Biochemist: The target is the putative protein adenylyltransferase MJ0141, from Euryarchaeota, and the binder is a nanobody.

Target sequence: MEIIEIIKEFKKDISTILKDKLDRVILFGSYARGDYDEESDVDVLILVKEMPTLKEKQKIIKIASRYSLKYDILISPIIYKKTIKTSFIDEVENYGVEV

Starting design: QVQLVESGGGLVQAGGSLRLSCTASGRTSSIWIMAWFRQAPGKERDRVSAIDLLLDTTWYHDSVKGRFTISRDNAKNTVYLQMNSLKPEDTAVYYCAAKRLGGSRNLRRMDYWGQGTQVTVSS

Predicted starting complex, target first:
Amino acid sequence: MEIIEIIKEFKKDISTILKDKLDRVILFGSYARGDYDEESDVDVLILVKEMPTLKEKQKIIKIASRYSLKYDILISPIIYKKTIKTSFIDEVENYGVEV
Amino acid sequence: QVQLVESGGGLVQAGGSLRLSCTASGRTSSIWIMAWFRQAPGKERDRVSAIDLLLDTTWYHDSVKGRFTISRDNAKNTVYLQMNSLKPEDTAVYYCAAKRLGGSRNLRRMDYWGQGTQVTVSS
Repeated sequence: MEIIEIIKEFKKDISTILKDKLDRVILFGSYARGDYDEESDVDVLILVKEMPTLKEKQKIIKIASRYSLKYDILISPIIYKKTIKTSFIDEVENYGVEV
Repeated sequence: QVQLVESGGGLVQAGGSLRLSCTASGRTSSIWIMAWFRQAPGKERDRVSAIDLLLDTTWYHDSVKGRFTISRDNAKNTVYLQMNSLKPEDTAVYYCAAKRLGGSRNLRRMDYWGQGTQVTVSS
């Protein structure tokens, strides 16, 4: 899938910022299900072992903007500590696509 | 509700430089992306460069990367396109465009357009 390759590249870039903090990157929502349209966000869950600093978050958001402009998509990154258990995390783990 | 006015086009010899300006007026606080497009005769309008005004990230089409630079002056509500090492293939009408917050999620769909400015590069 072309979107999977884009998010793999995105993952590589954010891993240079997060380093050992990065746990997993999961594509979810309509792009993961395959029922997206041109109005859909590209929903990306970033699970971390330790929450990033404000400066690190700002860098990740800028990287997401760069990919969004490059590929004419709107990447919507969400960062959670991997130890947090919610119904949202369970849904993403059940229906998402790990990159 | 937003008006975009381009300036700086003209005739220039190959290898030369031009700087285009796009000044926004009206409800400019609603704009988050500004872009330059160009359309040569018989061709579709293509995006040349874009800037995310909230985050200052930029994008360039491969055909202009390294030669063109998009920048902004927030105090003047103005975006610039510095065009260096111009080629005859750069000849086109150049359009300024802007996308509002809450507009289409497709980042190639712009909400406001200028009237365009002609750039002609002679060999």

How does this design sit on the target?

Structural biologist: All structures and outcomes here are computed, with nothing measured. Numbering is sequential along each chain, not by an antibody scheme.

CDR2 lies against a target helix. The binder's D52 and T57 hydrogen-bond to target S65, T57 also rests against K62 there, and the binder's L55 meets target I61. Binder W59 covers target L69 and K70. From the framework, R47 bonds to the target's L69 backbone and pairs with its D72.

CDR3 faces acidic loops. Its R105, R108 and R109 form salt bridges with target D41, D72 and E38, respectively, while its S104 and N106 hydrogen-bond to target E39 and E38. Its L107 nestles against the end of the helix.

Biochemist: With that design as our template, what does L107R do?

Structural biologist: It is strongly disfavored by the calculation. Leucine lies against target S68, L69, D72 and I73, whereas the arginine variant cannot be placed reliably. Despite the nearby acid, a long, charged side chain probably fits this spot poorly.

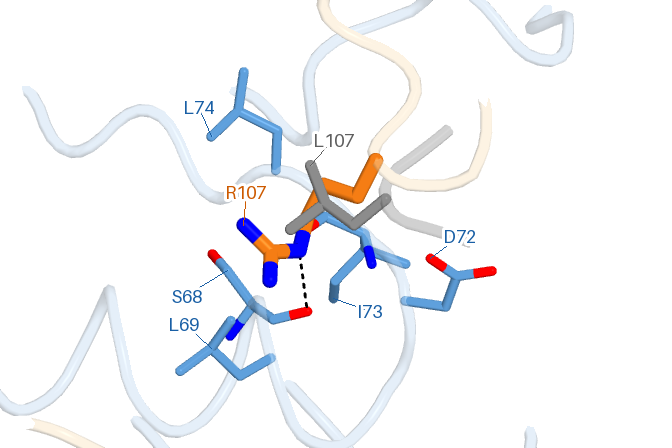
L107R near target S68, L69, D72, I73 and L74, with the old side chain gray, the new one orange and target residues blue. These views use one predicted model apiece and draw its polar contacts as dashes; the text follows the consensus of the predictions, so the two can differ.

Biochemist: What about T57Y, in CDR2?

Structural biologist: The calculation disfavors it heavily. Threonine fits against target K62 and S65 and hydrogen-bonds to the serine. With tyrosine, no dependable binding arrangement emerges, perhaps because the ring is too large to sit so close to the helix.

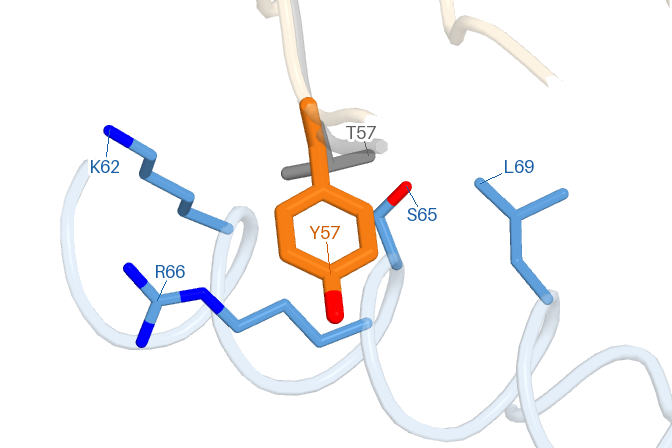
T57Y beside target K62, S65, R66 and L69.

Biochemist: How does R108D, in CDR3, fare?

Structural biologist: It is disfavored by a wide margin. Arginine leans on target D72 and forms a salt bridge with it, while the variant's position is uncertain. Aspartate would set one negative charge against another, so repulsion is a likely cause.

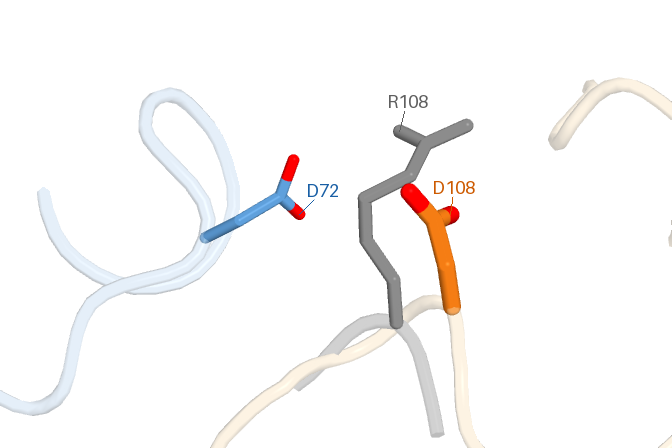
R108D overlaid on the template's pose, with target D72.

Biochemist: And R105I, in the same loop?

Structural biologist: That change is strongly disfavored too. Arginine pairs with target D41 and lies along E39 and L74, with a hydrogen bond from its backbone to E39. No convincing complex is predicted with isoleucine, which presumably lacks the polarity and reach for these acidic surroundings.

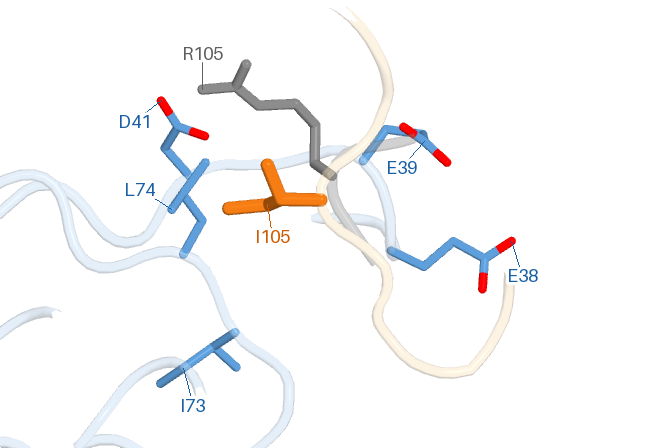
R105I overlaid on the template's pose, near target E39, D41 and L74.

Biochemist: What happens with L55P, in CDR2?

Structural biologist: The calculation is essentially indifferent, so the template keeps leucine. Contact with target I61 gives way to proline resting on the neighboring K62. One small contact seems to substitute for another, and the loop apparently tolerates proline's rigid backbone.

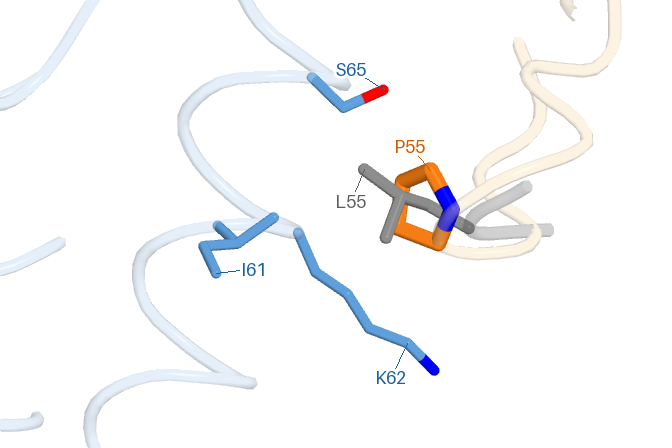
L55P beside target I61, K62 and S65.

Biochemist: What does L107G do?

Structural biologist: It is heavily disfavored. Glycine has no side chain to fill leucine's place against target S68, L69, D72 and I73, and the nanobody no longer docks with any certainty. Lost packing and a floppier CDR3 could both contribute.

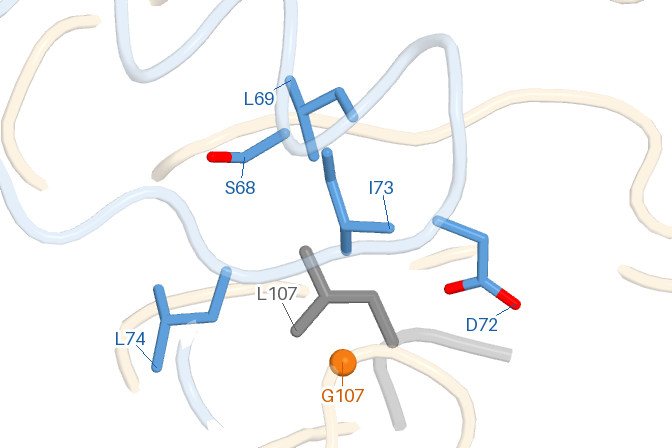
L107G with target S68, L69, D72, I73 and L74.

Biochemist: How about two CDR3 changes together, G102D/L107M?

Structural biologist: The pair is strongly favored by the calculation and becomes the template. Position 102 makes no lasting contact as either glycine or aspartate. Methionine keeps leucine's contacts with target D72 and I73 but trades S68 and L69 for L74. The binder's W32, in CDR1, now reaches target L74 as well.

A flexible, nonpolar methionine may follow this loop better, but aspartate could also be shaping CDR3 indirectly. Neither change appears alone, so the credit stays with the pair.

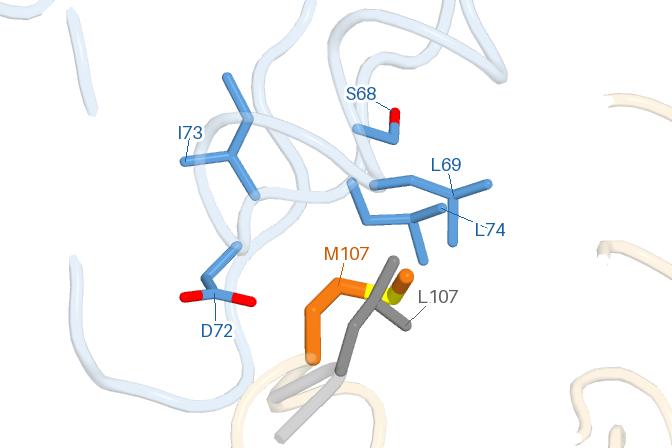
L107M with target S68, L69, D72, I73 and L74.

Biochemist: On that template, what comes of D52Y/S104H?

Structural biologist: The calculation strongly disfavors it. In CDR2, tyrosine lies against target S65 and L69 but lacks aspartate's hydrogen bond to S65. In CDR3, histidine only grazes target E39, to which serine hydrogen-bonds. The binder's T57 also slips off target K62. Trading hydrogen bonds for bulk looks costly, though the two changes cannot be judged separately.

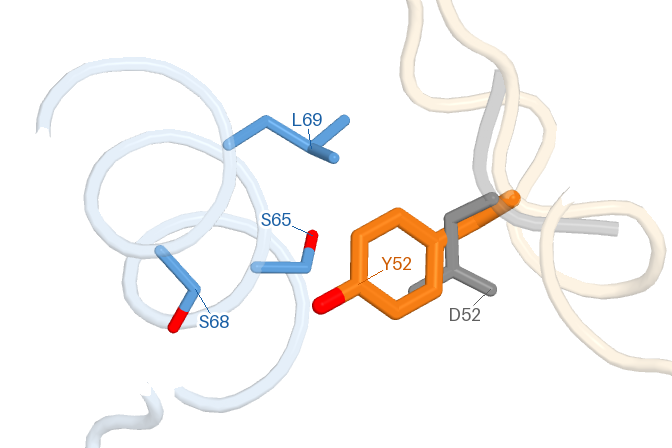
D52Y beside target S65, S68 and L69.

Biochemist: What about T57V?

Structural biologist: It is favored, and valine joins the template. It gives up threonine's hydrogen bond to target S65, yet stays against K62 and S65 and adds R66. Valine is about threonine's size, with a methyl in place of the hydroxyl, which may suit the hydrocarbon stems of the target's lysine and arginine. Together with the tyrosine result, this suggests a place for a compact side chain.

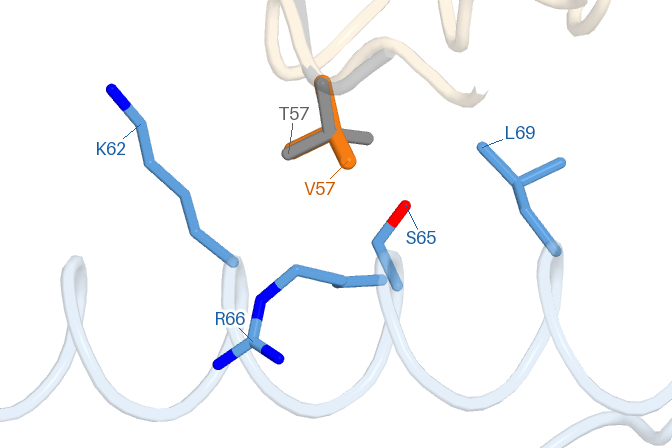
T57V beside target K62, S65, R66 and L69.

Biochemist: How does N106G, in CDR3, compare?

Structural biologist: It is sharply disfavored by the calculation. Asparagine rests on target E38 and hydrogen-bonds to it, whereas glycine merely brushes E38 and E39. The binder's R105 and M107 both lose target L74, although M107 picks up target L69. That shift suggests asparagine helps hold its neighbors in position.

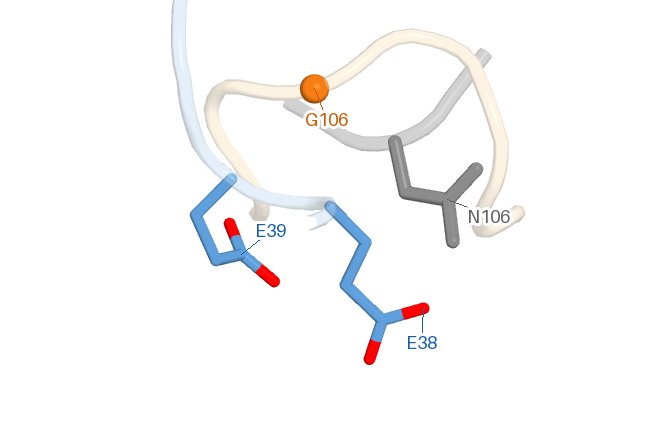
N106G near target E38 and E39.

Biochemist: And L55A?

Structural biologist: The calculation favors it, so alanine is carried forward. Leucine's contact with target I61 is replaced by a hydrogen bond from the binder's backbone to target K62, while the binder's I33 eases away from target L69. A small side chain may let the backbone approach the helix. Proline, which is neutral here, also reaches that lysine but makes no such bond.

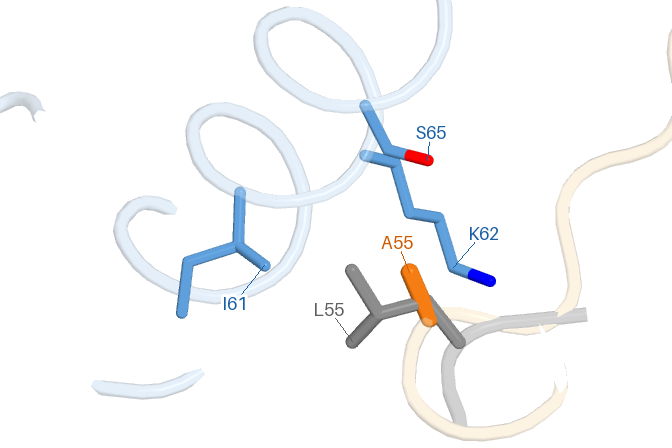
L55A beside target I61, K62 and S65.

Biochemist: What does I33V do, in CDR1?

Structural biologist: This variant is disfavored. Isoleucine only skims target L69, and the shorter valine has no persistent contact. The hydrogen bond from binder N106 to target E38 also disappears. Isoleucine may help support CDR3, since its own faint contact explains little.

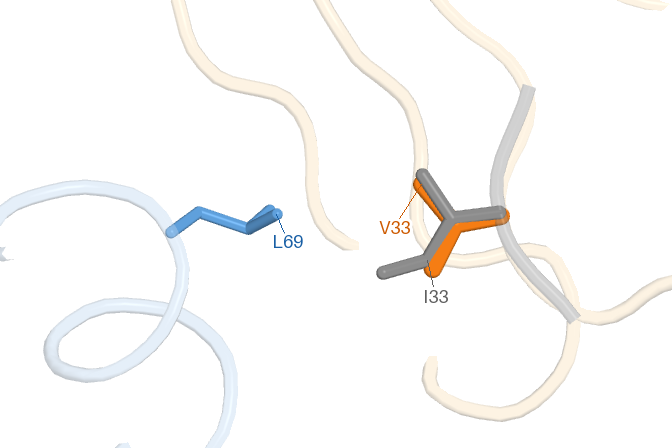
I33V near target L69.

Biochemist: And A50P, at the start of CDR2?

Structural biologist: It is also disfavored by the calculation. Proline presses against target L69, which alanine hardly reaches, but the binder's W59 loses that same residue. Target E38 loses both its hydrogen bond with binder N106 and its salt bridge with binder R109. Proline may distort the strand, gaining a local contact at the expense of others.

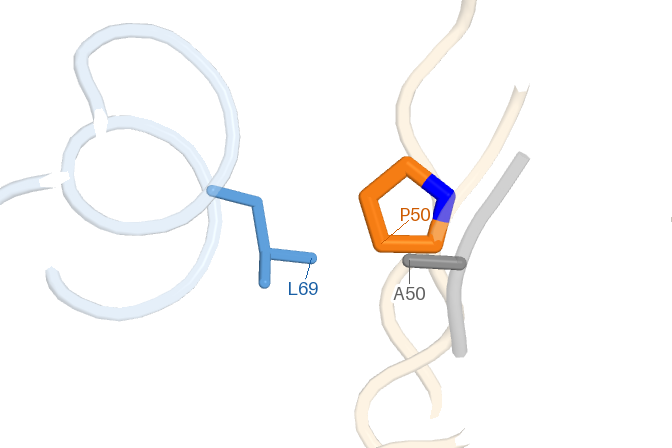
A50P near target L69.

Biochemist: How does R108L fare?

Structural biologist: It comes out about level, and the template keeps arginine. Leucine still rests on target D72, without the salt bridge, and binder N106 loses its bond to target E38. The positive charge thus seems dispensable in this template. That suggests the trouble with R108D lies more in adding an acid than in removing a salt bridge.

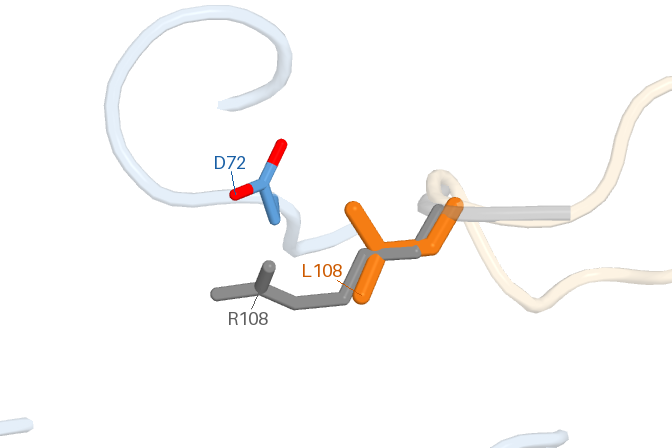
R108L beside target D72.

Biochemist: What about I33L/R105E?

Structural biologist: The calculation disfavors the pair heavily. In the template, I33 glances off target L69, and R105 engages target E39, D41 and L74. The variant has no trustworthy placement to compare. Glutamate would plausibly be repelled by those target acids, though the CDR1 change may contribute.

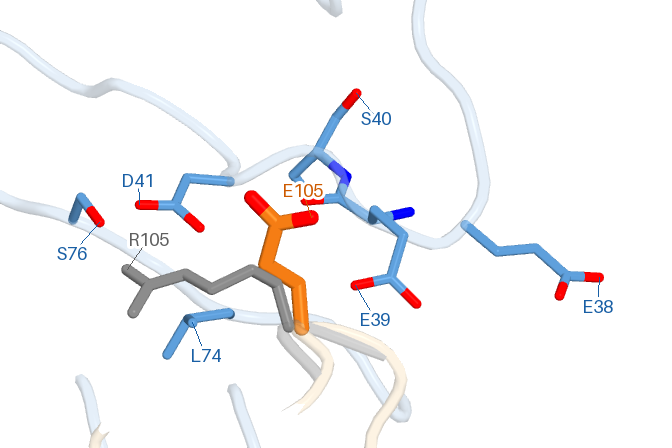
R105E overlaid on the template's pose, near target E38, E39, D41 and L74.

Biochemist: What happens with R105N?

Structural biologist: It is disfavored. Asparagine keeps the backbone hydrogen bond to target E39 and the packing against E39 and L74, and even adds a bond to the E39 backbone. However, the salt bridge to target D41 is gone, as are the bonds from binder N106 and R109 to target E38. A neutral polar residue seems able to preserve the docking without replacing arginine's charge and reach.

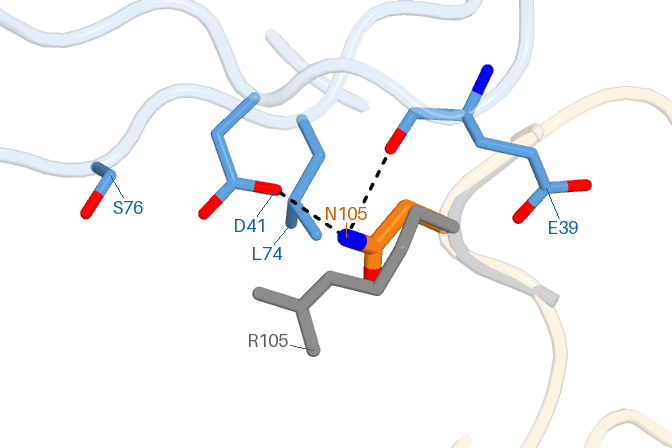
R105N near target E39, D41, L74 and S76.

Biochemist: And D52K/S104T?

Structural biologist: That variant is strongly disfavored by the calculation. The template's aspartate and serine hydrogen-bond to target S65 and E39, respectively, and with both replaced the complex is too uncertain to read. Lysine reverses a charge and adds length, while threonine adds a branch. Either could be responsible.

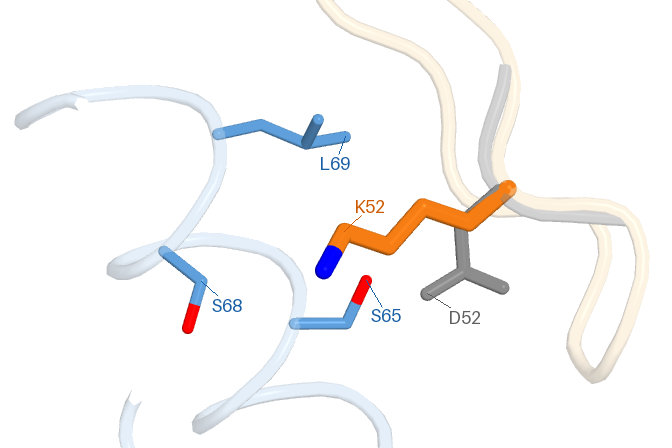
D52K overlaid on the template's pose, with target S65, S68 and L69.

Biochemist: Which design comes out best overall?

Structural biologist: The one carrying L55A/T57V/G102D/L107M, which is strongly favored over the start and has a confidently predicted interface.

Its sequence: QVQLVESGGGLVQAGGSLRLSCTASGRTSSIWIMAWFRQAPGKERDRVSAIDLLADVTWYHDSVKGRFTISRDNAKNTVYLQMNSLKPEDTAVYYCAAKRLDGSRNMRRMDYWGQGTQVTVSS

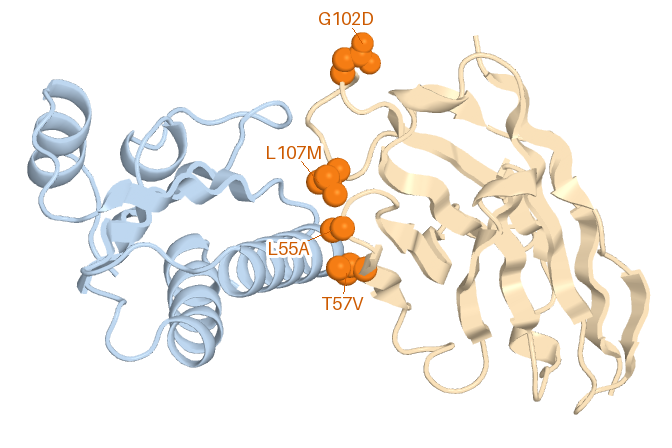
The whole final complex, with the target pale blue, the binder pale orange and the side chains changed by L55A/T57V/G102D/L107M as orange spheres.

Biochemist: What does this target want from a binder?

Structural biologist: Against the target's acidic E38, E39 and D41, the predictions favor positive charges and hydrogen-bond donors in CDR3. The clearest cases are R105 and N106. The binder's S104 and R109 also bond there, and its R47 pairs with target D72, though no variant isolates those residues. At binder position 108, either arginine or leucine serves against that aspartate.

At binder position 107, they favor a sizable nonpolar side chain. Methionine, introduced together with D102, ends up against target S68, D72, I73 and L74, with binder W32 also covering that leucine. Along the target helix, they favor compact binder residues, alanine at 55 and valine at 57, with D52 still bonding to target S65 and W59 covering target L69.

The predictions argue against acids facing the target's acidic loops, glycine at binder positions 106 or 107, arginine at 107, a large ring at 57, proline at 50, and trimming isoleucine 33 to valine.